# Side-chain substitutions in a minibinder against MinC

The target was the probable septum site-determining protein MinC from Alphaproteobacteria, and the binder was a 66-residue helical miniprotein.

Target sequence: MFRAVSLAPQAPAAEWLVLLDGALKRDPTLFDDKAVILDVAGLKPSASELESLIAELSTRRLRLLGIEGADSALPPTLPPRLVGGRPQGETLEAPAGPEEKPGVSSLTIEGSVRSGQSIVHPEGDVTVMGSVSSGAEILAGGSIHVYGALRGRAIAGAAKNPRARIYCRKFEPELLGIDRLVRTAEDMGTHLRGQAVQIWSDGGAIKIAALG

Starting binder sequence: NSYRIMKQAKELLKKIEKAPAKNEKLADFAETYGEMSYDFAKMGKDKAGEMLLETARTVFARSLTQ

The site on MinC consisted of strands and loops bearing nonpolar residues (V120, P122, L139, I155, L175, V182) and charged ones (E137, R153, R180). The binder faced it with helices 2 and 3. All structures and binding effects described here were computed, not measured. Each variant was compared with the parent sequence, meaning the best design up to that point.

## 1. L26Y

Binder L26, in helix 2, rested against target P122. Its mutation to tyrosine left predicted binding essentially unchanged, and the parent sequence was kept. The binder shifted, but Y26 still lay against P122, so the larger ring apparently added little in this setting.

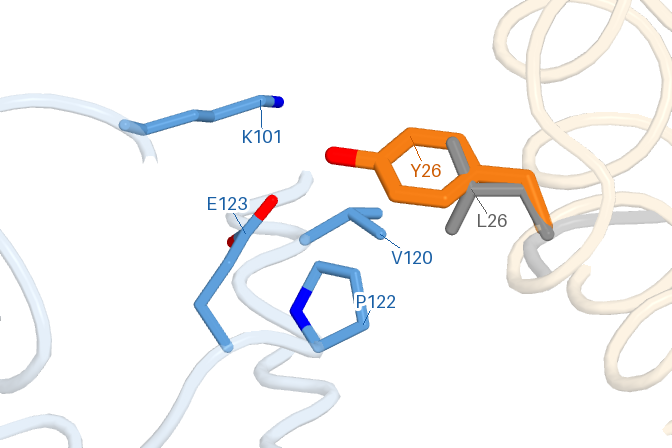
L26Y is shown near target V120, P122 and E123, with the old side chain in gray (overlaid on the new pose), the new one in orange and target residues in blue. These views use one predicted model apiece and draw its polar contacts as dashes; a bond that most other predictions lack is treated as absent in the text.

## 2. M36F

Phenylalanine replaced binder M36, a helix 2 residue that touched target R180 and V182. The variant ranked worse. F36 kept both partners and binder F40 reached target T184, but the binder moved, suggesting that a rigid ring fitted less easily than flexible methionine.

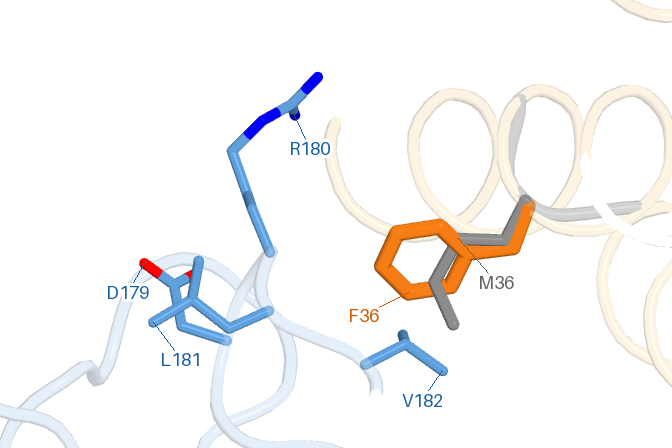
M36F is shown beside target R180, L181 and V182.

## 3. R62M

In helix 3, binder R62 lay against target V120 and was changed to methionine. Predicted binding improved, and R62M entered the parent sequence. M62 retained the valine contact, although binder T32 no longer leaned on target R180. An uncharged side chain was probably a better neighbor for the nonpolar valine.

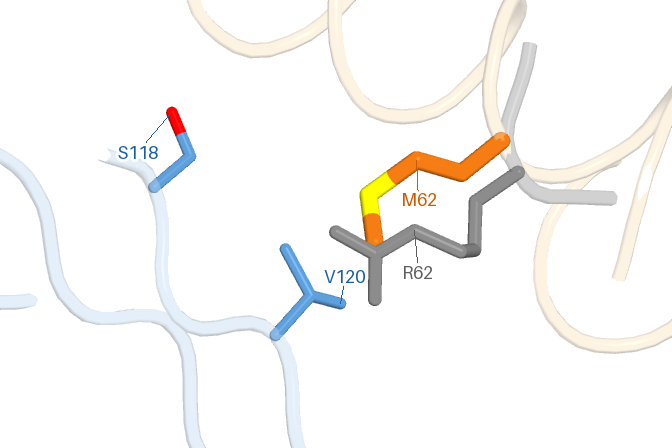
R62M is shown with target S118 and V120.

## 4. Y33F

This mutation removed the hydroxyl from binder Y33, which extended from helix 2 to target L139 and I155. The variant came out ahead in the prediction and became the parent sequence.

F33 kept those contacts and added target A158. Binder L26 and F29 also reached target V120, and binder K25 met target E123, while the salt bridge from binder E54 to target R153 was lost. A hydroxyl is costly to bury without a partner, so its removal may have let helix 2 settle onto the nonpolar surface.

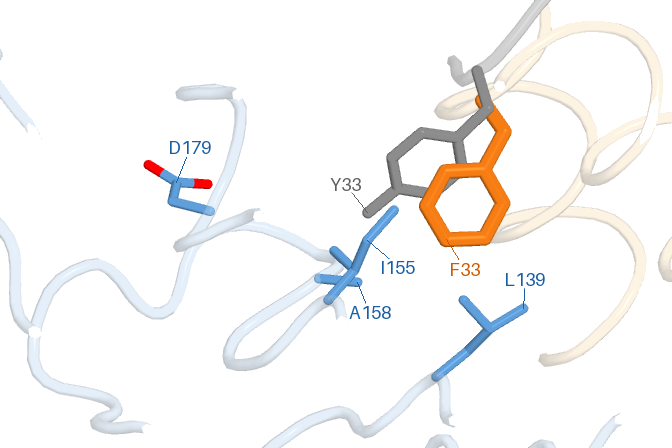
Y33F is shown among target L139, I155 and A158.

## 5. L26Y

Binder L26, now touching target V120 as well as P122, was again mutated to tyrosine. The change was predicted to stabilize the complex and was carried forward. Y26 preserved both contacts and formed a hydrogen bond to the V120 backbone, and binder E54 regained its salt bridge.

The same mutation had been neutral in variant 1. The intervening mutations may have positioned the ring so that its hydroxyl could find a partner, an example of how a substitution can depend on its background.

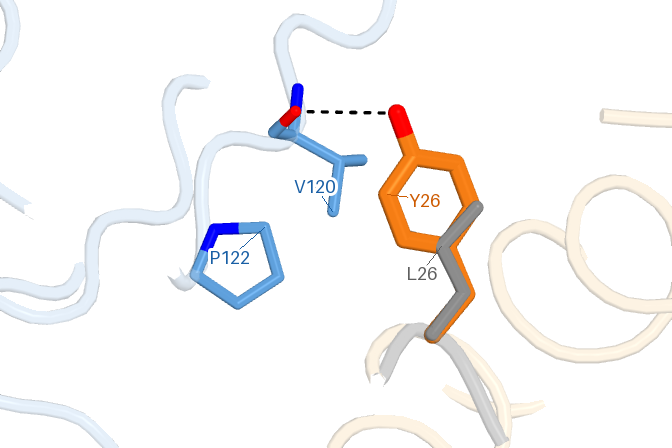
L26Y is shown next to target V120 and P122.

## 6. F40W

Binder F40, in helix 2, contacted target V182 and was enlarged to tryptophan. The variant ranked about level with the parent sequence and was not adopted. In a shifted pose, W40 touched target L181 and V182 and hydrogen-bonded to the R180 backbone. The contacts did not explain why these additions brought no benefit.

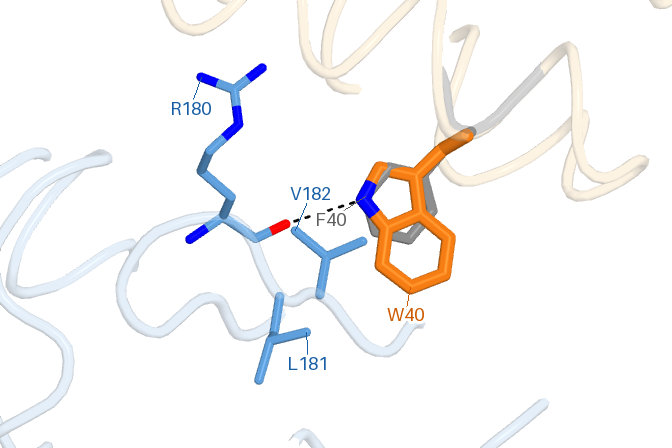
F40W is shown alongside target R180, L181 and V182.

## 7. F29N

Asparagine replaced binder F29, whose ring projected from helix 2 among target V120, P122, L139, A140 and A158. Predicted binding was greatly reduced. N29 only grazed P122, A158 and A159, the binder moved, and binder Y26 lost its hydrogen bond. A small polar amide probably could not fill the hydrophobic space that the ring had occupied.

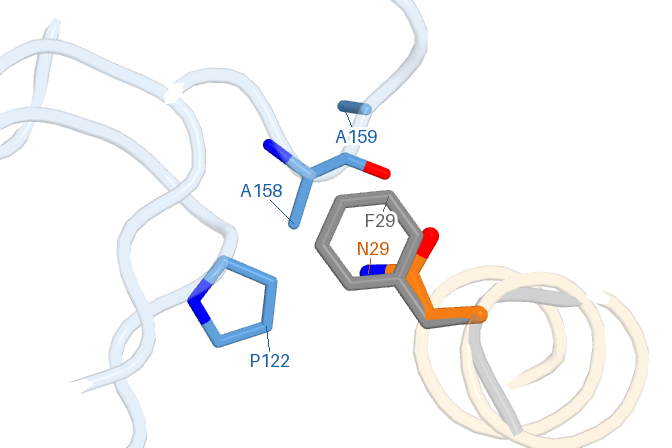
F29N is shown with target P122, A158 and A159.

## 8. E54I

Binder E54, in helix 3, formed a salt bridge with target R153. Its mutation to isoleucine ranked far worse. I54 still touched the arginine but could not complement its charge, and the repositioned binder lost the packing between its K47 and target E186. Lost charge pairing likely contributed, although variant 4 had improved without that bridge.

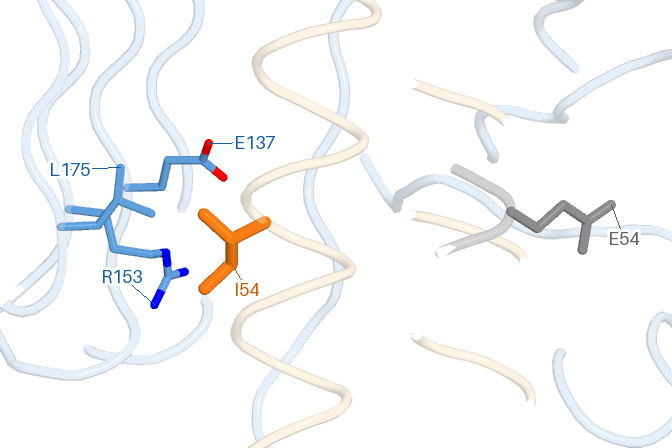
E54I is shown near target E137, R153 and L175.

## 9. L52M

Methionine was substituted for binder L52, a helix 3 residue then resting on target V182. The variant came out behind in the prediction. M52 contacted target I155 instead, which suggested that the compact, branched leucine fitted this space better.

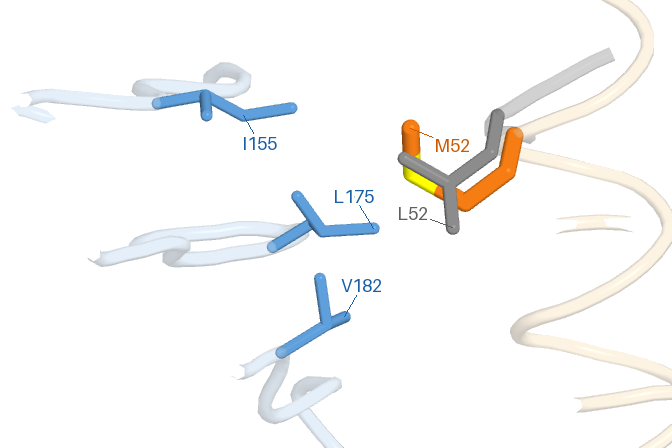
L52M is shown among target I155, L175 and V182.

## 10. M36E, M51Q and T55R

Three binder residues changed together. M36 had touched target R180, M51 had lain against R153, E174 and L175, and T55 had contacted L139 and hydrogen-bonded to E137. The variant ranked far worse, and it could not be placed reliably on the target. Adding charged and polar groups to a largely nonpolar face was a plausible cause, but no single mutation could be blamed.

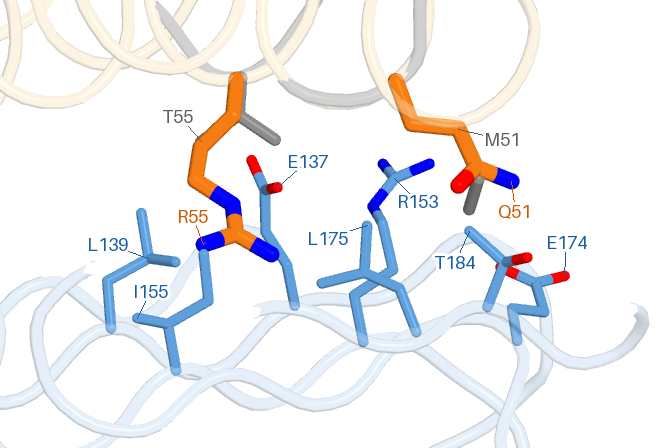
T55R and M51Q are overlaid on the pose of the parent sequence, near target E137, L139, R153 and L175.

## 11. M36D

Binder M36, adjoining target R180, was mutated alone to aspartate. This was expected to reduce affinity sharply. D36 did form a salt bridge with R180, but binder F29 lost contact with target A140 and binder E54 lost its bridge to target R153. The new ion pair apparently could not replace methionine's packing. Together with M36F, this pointed to a preference for a flexible nonpolar chain.

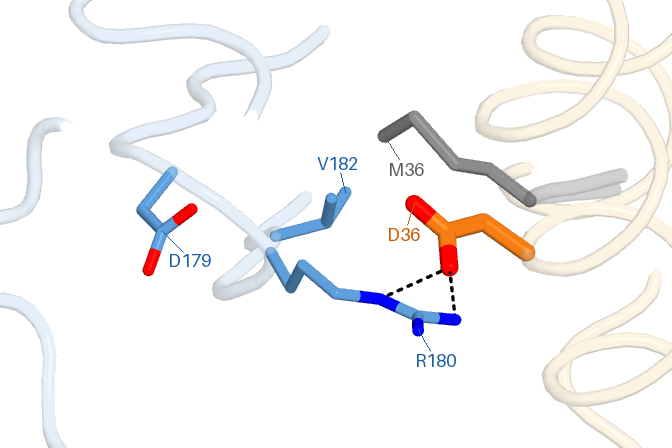
M36D is shown beside target D179, R180 and V182.

## 12. K25T

Threonine replaced binder K25, which lay along target P122 and E123 and formed a salt bridge with the latter. The mutation was predicted to destabilize the complex severely. T25 reached only P122, the pose changed, and binder F29 drew away from target L139 and A140. Lysine's length and charge probably helped to hold this end of helix 2 in place.

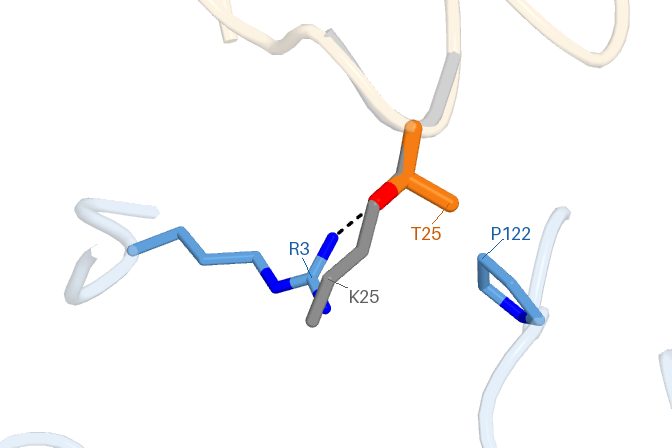
K25T is shown with target R3 and P122.

## 13. E54Y

Binder E54, still paired with target R153, was changed to tyrosine. The variant fell far behind in the prediction. Y54 made only glancing contact with R153, the binder shifted, and its M51 parted from target E174. Neither an aliphatic nor an aromatic residue had substituted for glutamate, consistent with a preference for negative charge near the arginine.

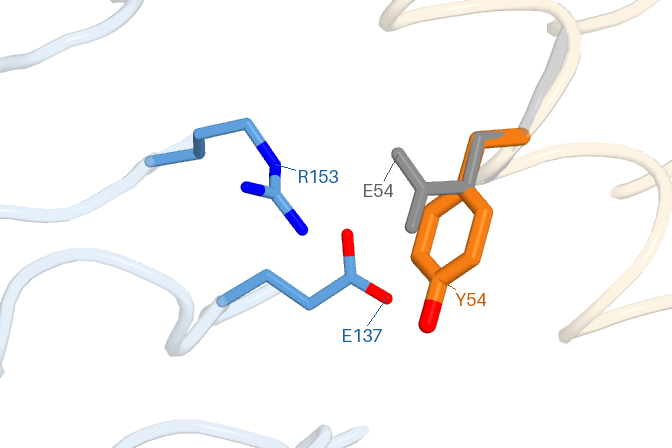
E54Y is shown near target E137 and R153.

## 14. E31W, F40Y and T55I

Of these binder residues, E31 in helix 2 had no consistent target partner, F40 touched V182, and T55 in helix 3 contacted L139 and hydrogen-bonded to E137. The combination was expected to enhance affinity and became the parent sequence.

In the adjusted pose, W31 lay against the target's own K25, and Y40 added a hydrogen bond to the backbone of target V182. I55 kept target L139 but gave up E137, and binder E54 lost its salt bridge. New packing and the backbone bond may have outweighed these losses, but the individual contributions were not separated.

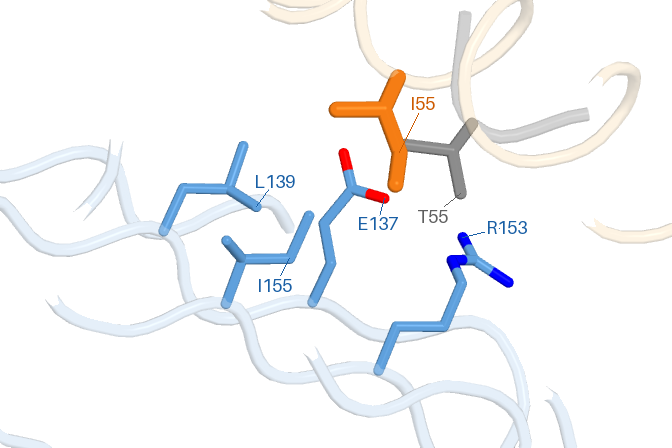
T55I is shown among target E137, L139, R153 and I155.

## 15. N23M, K25W and F29I

Binder N23 sat in a loop without a regular target contact, K25 touched target P122 and E123, and F29 covered the patch around target V120, L139 and A158. Mutating all three greatly reduced predicted binding.

M23 found no stable partner, and W25 added target P102 to the lysine's neighbors. I29 retained only P122, and binder I55 left target L139 as the pose moved, although the E54 bridge returned. Loss of the ring at position 29 or the charge at 25 would agree with variants 7 and 12, but neither was isolated here.

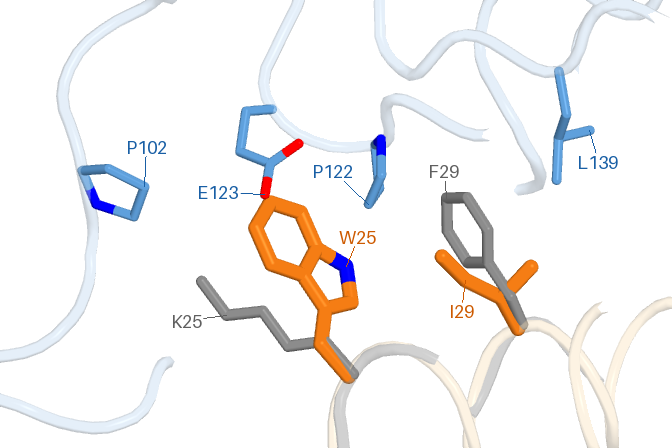
F29I and K25W are shown with target P102, P122, E123 and L139.

## The final design and the preferences of the site

Variant 14 was the best overall and ranked far better than the starting binder, with a confidently predicted interface. It carried L26Y, E31W, Y33F, F40Y, T55I and R62M.

Final binder sequence: NSYRIMKQAKELLKKIEKAPAKNEKYADFAWTFGEMSYDYAKMGKDKAGEMLLEIARTVFAMSLTQ

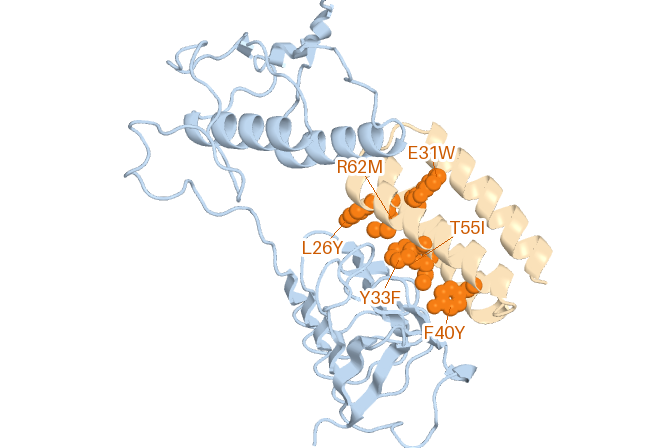
The final complex is shown with the target in pale blue, the binder in pale orange and the side chains that differ from the start as orange spheres.

The predictions favored a nonpolar center, with binder F29 and F33 covering the target surface from V120 and P122 to L139, I155 and A158. Around it they preferred methionine at binder positions 36 and 62 and leucine at 52. Tyrosine at 26 helped when it could reach the target backbone, while W31, Y40 and I55 were supported only as a group.

At the margins, the predictions favored complementary charges, with binder K25 near target E123 and binder E54 near target R153, although neither formed a salt bridge in the final model. That model instead paired binder E35 and D39 with target R180, and binder K47 with target E186, at positions that were never varied. The changes to avoid, according to the predictions, were shrinking F29, removing the charge at 25 or 54, and placing a rigid ring or a short acid at 36, even when that acid gained a salt bridge.